A nanobody against a Rhodococcus kroppenstedtii protein

The target is an unannotated protein from Rhodococcus kroppenstedtii, or possibly one domain of it.

Target sequence: MVEQSASGTFDLGVTERDGVVIVSVFGEVDLVTSHRLAATAIPAAVDAEAGLIIDATEVTFLSSSGLSVLLQAIGAVPAGARSAIVSTHPSVRRVITVSGLDTTIVTTPDVESALRAVRNPR

The site spans a helical face running from Val32 to Asp47, the neighbouring strand from Leu12 to Glu16, and nearby residues such as Val21 and Glu49. It mixes hydrophobic patches with acidic side chains and the positive charge of Arg36.

Starting nanobody: QVQLQESGGGLVQAGGSLRLSCAASGSNLDINTMDWDRQAPGKQRELVATIDADLNPAYADSVKGRFTISRDNAKNTVYLQMNSLKPEDTAVYYCNAFIKIAKFRYERYWGQGTQVTVSS

Predicted complex (target, then binder):
């Protein structure tokens, strides 16, 4: 494990793989960090013509405000493009399940599965 | 190369005020958010305040009502007005900017930090 989680610091990354936009989120998504997430993820999603992945692998806490931001970003993806969420932390998976998000958006345990889901939807 | 430079730190008595500034240098910067983080000795770095390009701020609960973040987009500069300072606010304050450097690539750039010390 990389020692990034030891900092306890919220962080974001935006990159792409094979044209698919990947927004990587780290740490705790609470009220103040969800504003930072929104300012980044929503504009990135607007441009995600080949698809959007929210990589929440390193998220350790997801508030209701954070979840709302993720929904806004997913809703901003261009028509015809798909989205997926990567999560592994039990508390994050529980929030996704309780909210019902996993019934409308593909959730996967890793980025490779998310890429397949976004690029080759069937 | 993007560089961030903080100023305005120092020693102040409890109840006092300080104003931090941070300018991002570089040509044609597409700056998403500008933030202030802080790290006290022996503690994890925490986000204190953030402001987006549309000038919408957000604050950590520990500073809400006492600190004000603002941003001058023409100067690529972020400010943190810190009022009613407490000894608990003693930390190194780091400016950072999240910058779009390509269509699908953002990078976060950090300043070197400025010490704020609040004496009781």
């Amino acid at each position: 494990m990389v020692e990034q989680s030891a900092s306890g610091t919220f962080d974001l990354g935006v990159t792409e793989r094979d044209g698919v936009v990947i927004v990587s989120v780290f740490g705790e998504v609470d009220l103040v960090t969800s504003h930072r997430l929104a300012a980044t993820a929503i504009p990135a999603a607007v441009d995600a013509e080949a698809g959007l992945i929210i990589d929440a692998t390193e998220v350790t806490f997801l508030s209701s405000s954070g979840l709302s931001v993720l929904l806004q970003a997913i809703g901003a993806v261009p028509a015809g493009a798909r989205s997926a969420i990567v999560s592994t932390h039990p508390s994050v998976r529980r929030v996704i399940t309780v909210s019902g998000l996993d019934t409308t958006i593909v959730t996967t345990p890793d980025v490779e599965s998310a890429l397949r889901a976004v690029r080759n939807p069937r | 190369q993007v560089q961030l430079q903080e100023s305005g730190g120092g020693l102040v008595q409890a109840g006092g005020s300080l104003r931090l500034s941070c300018a991002a240098s570089g040509s044609n910067l597409d700056i998403n958010t500008m933030d202030w983080d802080r790290q006290a000795p022996g503690k994890q770095r925490e986000l204190v305040a953030t402001i987006d390009a549309d000038l919408n701020p957000a604050y950590a609960d520990s500073v809400k009502g006492r600190f004000t973040i603002s941003r001058d987009n023409a100067k690529n500069t972020v400010y943190l007005q810190m009022n009613s300072l407490k000894p608990e606010d003693t930390a190194v304050y780091y400016c950072n900017a999240f910058i779009k450097i390509a269509k699908f690539r953002y990078e976060r750039y950090w300043g070197q930090g400025t010490q704020v010390t609040v004496s009781s």

Residues are numbered sequentially along each chain, without an antibody numbering scheme. All structures and effects on binding described here are computed, and none is measured. Each mutant is made from the best design so far, the incumbent, and compared with it.

1. What does Thr33Val/Phe98Trp, in CDR1 and CDR3, do to the starting design? The mutant scores far below it. Originally, binder Thr33 rests against target Arg36, and Phe98 lies across target Leu12 and Thr40. The mutant cannot be placed reliably on the target, so its contacts are unknown, and neither the lost hydroxyl nor the larger ring can be singled out.

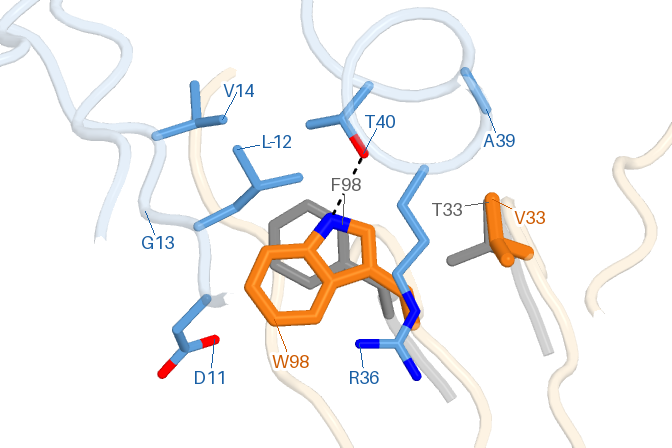
Thr33Val/Phe98Trp, with old side chains in gray, new ones in orange and target residues, including Leu12, Arg36 and Thr40, in blue. The close-ups each come from a single predicted structure, whose polar contacts are dashed; the discussion ignores those that don't recur across predictions.

2. How does Phe98Leu fare alone? It scores far below the incumbent, with no dependable model of the complex. Leucine is still hydrophobic, so bridging the target's strand at Leu12 and its helix at Thr40 probably takes the reach and flat face of the phenyl ring.

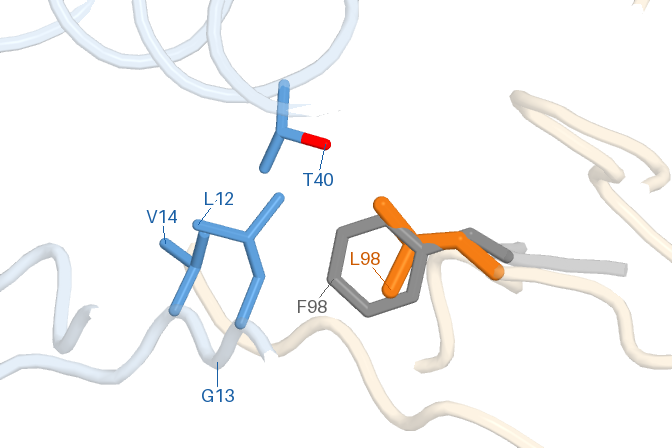
Phe98Leu beside target Leu12, Gly13, Val14 and Thr40.

3. What comes of the CDR3 pair Phe98Leu/Phe104Gly? This also scores far below the incumbent, and its placement is uncertain. Glycine removes the ring that lies against target Glu16, Val21 and Asp47. Since Phe98Leu is very damaging alone, the mutant says little about position 104.

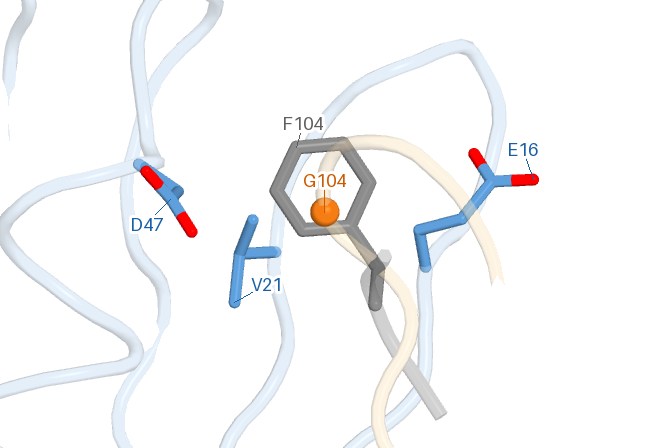
Phe104Gly with target Glu16, Val21 and Asp47.

4. Where does Asp35Glu/Asp52Met land? It scores far below the incumbent and yields no trustworthy pose. Binder Asp35, in CDR1, forms a salt bridge with target Arg36, while Asp52, in CDR2, only grazes target Ala39. The longer glutamate may misplace the charge, but methionine could also be responsible.

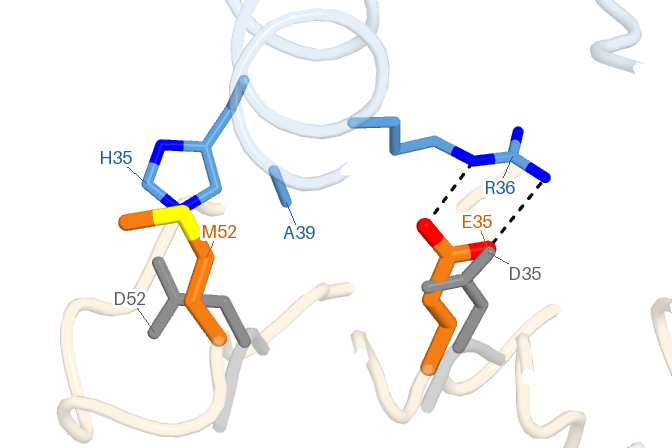
Asp35Glu/Asp52Met near target His35, Arg36 and Ala39.

5. What is the effect of Tyr59Phe in CDR2? The mutant scores about level with the incumbent and is not kept. Either ring only brushes target Val32, which suggests that the hydroxyl contributes little. Binder Ala58 loses its contact with that valine at no evident cost.

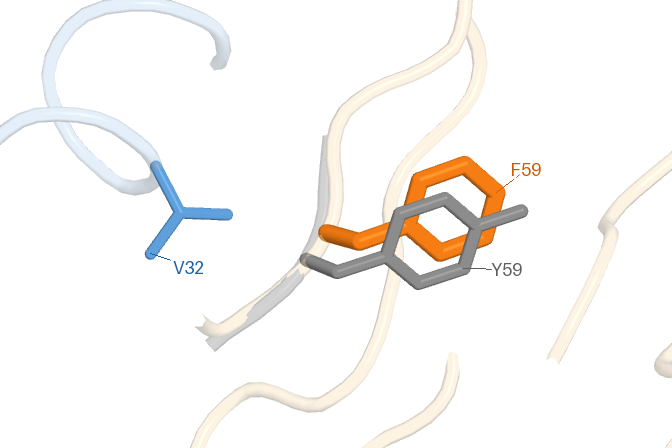
Tyr59Phe next to target Val32.

6. How does the design respond to Phe104Ile? It scores below the incumbent. A branched aliphatic side chain replaces the ring lying on target Glu16, Val21 and Asp47, and no reliable complex emerges. This partly acidic patch may suit a flat ring better.

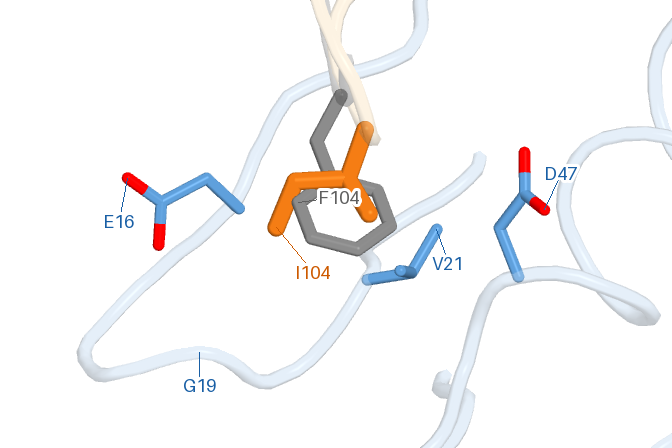
Phe104Ile among target Glu16, Gly19, Val21 and Asp47.

7. What about Phe104His? This mutant scores far above the incumbent and takes its place. Histidine keeps the packing against target Glu16, Val21 and Asp47, and adds hydrogen bonds to Glu16 and the backbone of Asp47. Binder Lys103 gains a salt bridge with target Glu49, while binder Ala58 loses its packing on target Val32. The likely advantage is a ring that both fills the space and pairs with the surrounding polar groups.

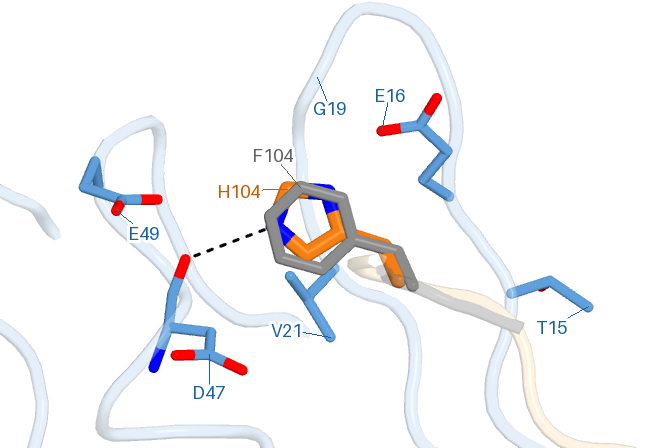
Phe104His with target Glu16, Val21, Asp47 and Glu49.

8. What does the same exchange do as Phe98His? The result scores below the incumbent, where Phe98 covers target Leu12, Gly13, Val14 and Thr40. Histidine keeps Leu12 and Thr40, hydrogen bonding to the latter, but gives up the rest. Around target Arg36, binder Asp37 gains a salt bridge and Arg108 gains packing as Thr50 loses it; Arg108 also loses its salt bridge to target Asp11. Broad nonpolar coverage seems more valuable here than a hydrogen bond.

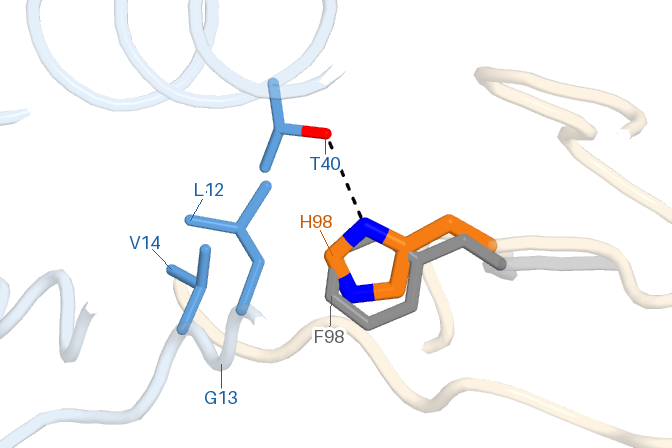
Phe98His against target Leu12, Gly13, Val14 and Thr40.

9. How does Asp52Asn/Arg108Lys compare? It scores above the incumbent, and both substitutions are carried forward. Their own contacts hardly change: Asn52 still skims target Ala39, and Lys108 in CDR3 still pairs with target Asp11 while lying near the like charge of target Arg36. Elsewhere, binder Thr33 gains a hydrogen bond and packing with Arg36, and binder Phe98 now reaches it too. A closer fit around that arginine may explain the gain, which cannot be assigned to either substitution.

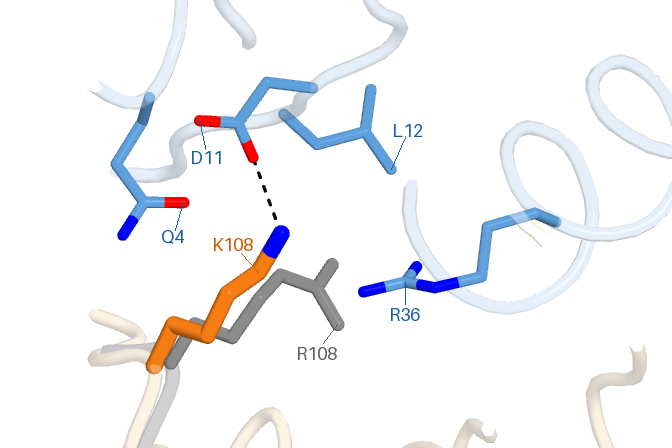
Arg108Lys with target Gln4, Asp11, Leu12 and Arg36.

10. What happens with Tyr106Ser in CDR3? The mutant scores far below the incumbent. Serine retains the backbone-to-backbone hydrogen bond and packing with target Val14 but no longer reaches target Thr40, and binder Lys103 comes off target Asp47. Backbone pairing is apparently insufficient without a ring extending to the helix.

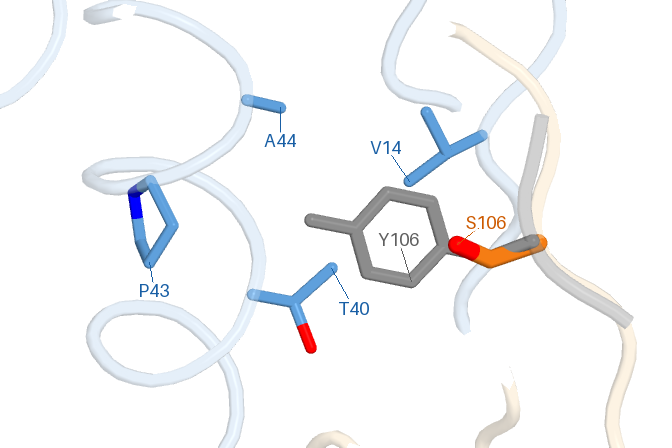
Tyr106Ser beside target Val14, Thr40, Pro43 and Ala44.

11. How does Ala58Gly in CDR2 turn out? It scores about even with the incumbent, which stays. Removing the methyl group trades packing on target His35 for glancing contact with it and target Val32. The backbone of binder Pro57 gains a hydrogen bond to His35, perhaps offsetting the loss.

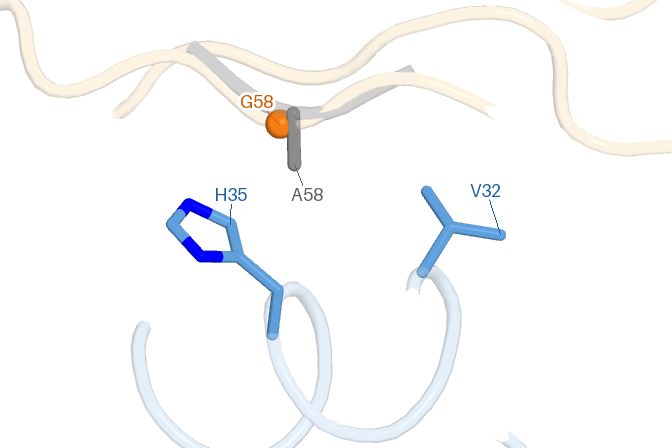
Ala58Gly near target Val32 and His35.

12. What follows from Arg105Tyr/Lys108Asn? The pair scores roughly level with the incumbent and is not adopted. Binder Arg105 only grazes target Val14 and Thr15, whereas tyrosine lies against Thr15 and Glu16. Asn108 replaces the salt bridge to target Asp11 with hydrogen bonds to Asp11 and the backbone of target Leu12. Binder Arg45 and Trp110 also meet target Thr9 and Val2, respectively, yet the added contacts bring no net benefit.

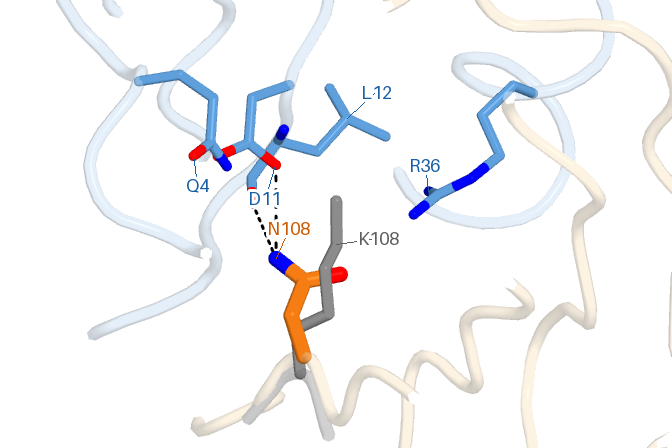
Lys108Asn with target Gln4, Asp11, Leu12 and Arg36.

13. What does Arg105Tyr do by itself? It too scores about the same, leaving the incumbent in place. Tyrosine again turns a marginal contact into packing on target Thr15 and Glu16, so covering this surface seems to add little. By comparison, Lys108Asn also appears roughly neutral, at least alongside Tyr105.

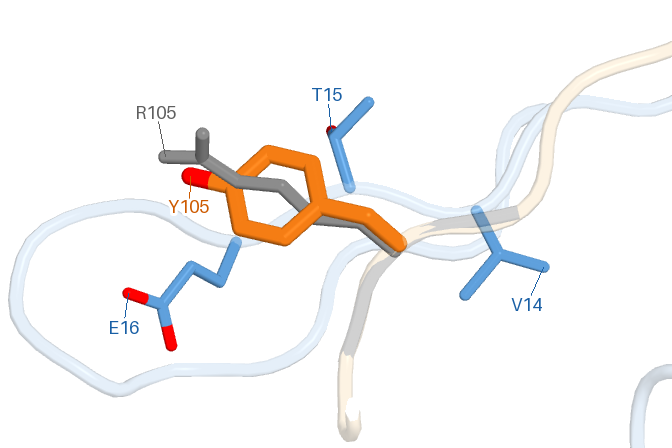
Arg105Tyr along target Val14, Thr15 and Glu16.

14. Where does Asn32Gln in CDR1 stand? It scores below the incumbent. Binder Asn32 hydrogen bonds to target Thr40 and the backbone of target Ala39, while glutamine makes no lasting contact. The extra methylene probably carries the amide out of line with these partners.

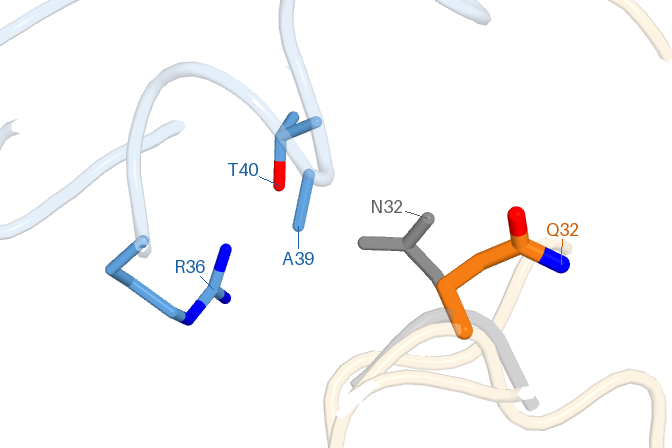
Asn32Gln beside target Arg36, Ala39 and Thr40.

15. What is the result of Tyr106Trp? The mutant scores far below the incumbent. Tryptophan keeps tyrosine's contacts with target Val14 and Thr40 and extends to Pro43 and Ala44. However, binder His104 loses its hydrogen bond to target Glu16, and binder Lys103 and Leu47 lose their packing on target Asp47 and Arg36, respectively. The larger ring may gain its contacts by displacing more useful ones.

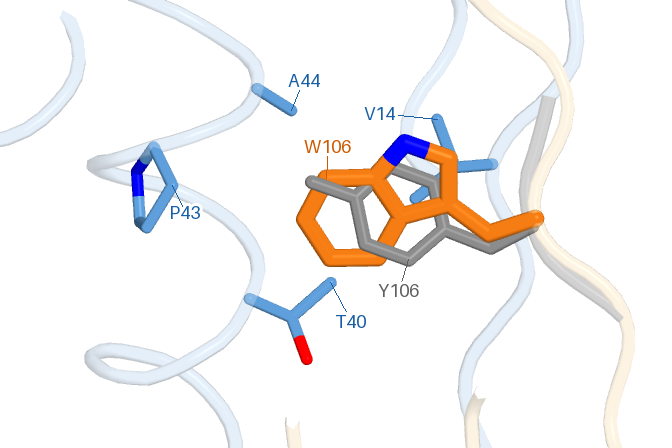
Tyr106Trp against target Val14, Thr40, Pro43 and Ala44.

16. How does the CDR2 pair Thr50Trp/Ala58Gly perform? It scores far below the incumbent. Trp50 touches target Val32 as well as Arg36, threonine's partner, while Gly58 lets go of target His35. Binder Leu47 loses target Thr33, and binder Phe98 loses Arg36. Because Ala58Gly alone is neutral, crowding by tryptophan is the likelier cause, though the two may interact.

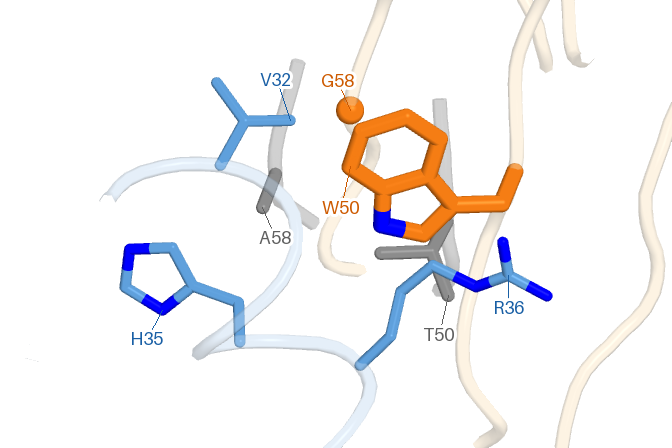
Thr50Trp/Ala58Gly with target Val32, His35 and Arg36.

17. And Thr50Ser? This mutant scores below the incumbent. Serine still touches target Arg36, but binder Phe98 no longer does. New packing of binder Asp35 on Arg36 and a hydrogen bond from the binder's Asn56 backbone to target His35 do not make up the difference. Threonine's intermediate size may best preserve the arrangement around the arginine.

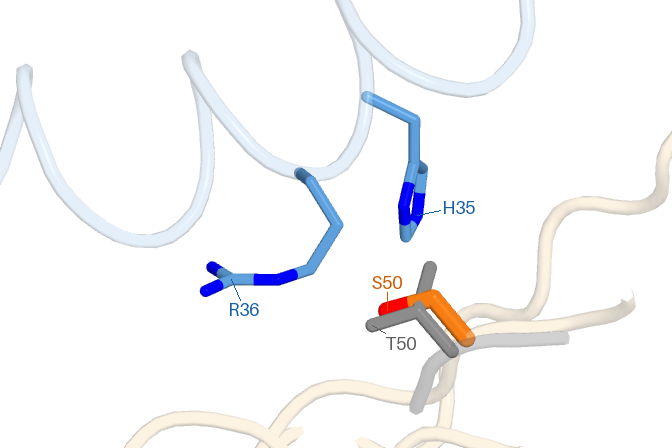
Thr50Ser next to target His35 and Arg36.

18. What does Lys108Gly bring? It scores above the incumbent and replaces it. Glycine has no persistent target contact, so both the salt bridge with target Asp11 and the positive charge near target Arg36 are gone. Reduced repulsion may help, but asparagine also removes the charge without an apparent gain, so the contacts do not fully explain the result.

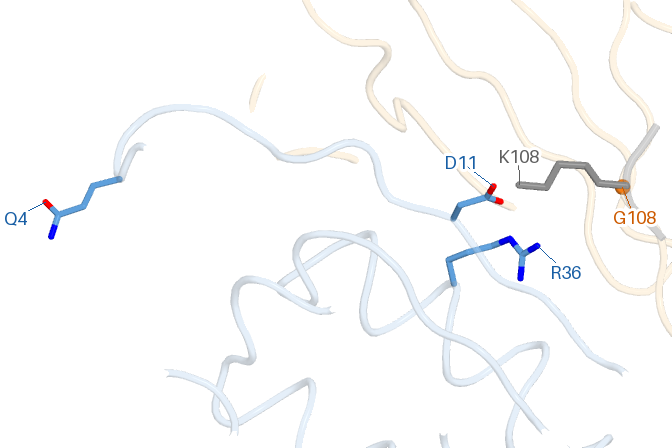
Lys108Gly near target Gln4, Asp11 and Arg36.

The best design overall carries Asp52Asn/Phe104His/Arg108Gly. It scores far above the starting nanobody, and its interface is predicted with confidence.

Final sequence: QVQLQESGGGLVQAGGSLRLSCAASGSNLDINTMDWDRQAPGKQRELVATINADLNPAYADSVKGRFTISRDNAKNTVYLQMNSLKPEDTAVYYCNAFIKIAKHRYEGYWGQGTQVTVSS

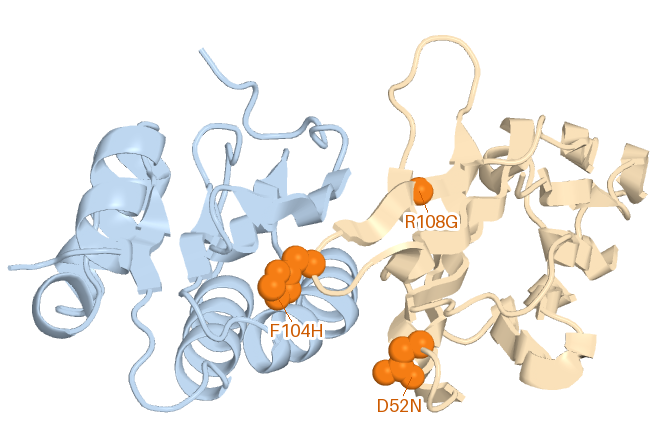
The whole final complex, with the target in pale blue, the binder in pale orange and Asp52Asn/Phe104His/Arg108Gly marked by orange spheres.

Against this target, the predictions favor a CDR3 whose rings match their surroundings. Phenylalanine at binder position 98 and tyrosine at 106 span the target's strand and helix, with the backbone of 106 paired to target Val14. At 104 they favor histidine, a ring able to hydrogen bond with target Glu16 and the Asp47 backbone. Beside it, binder Lys100 and Lys103 form modelled salt bridges with target Asp47 and Glu49.

They also favor a snug setting for target Arg36, formed by the binder's acidic Asp35, compact Thr33 and Thr50, and hydrophobic Leu47 and Phe98. A short amide suits binder position 32, and glycine does best among the residues tried at 108, while the substitutions tried at 58, 59 and 105 matter little on their own. For predicted binding, the changes to avoid are removing the ring at 98, 104 or 106, making 98 polar, lengthening 32, trimming 50, and adding tryptophan's bulk at 106 or, probably, at 50.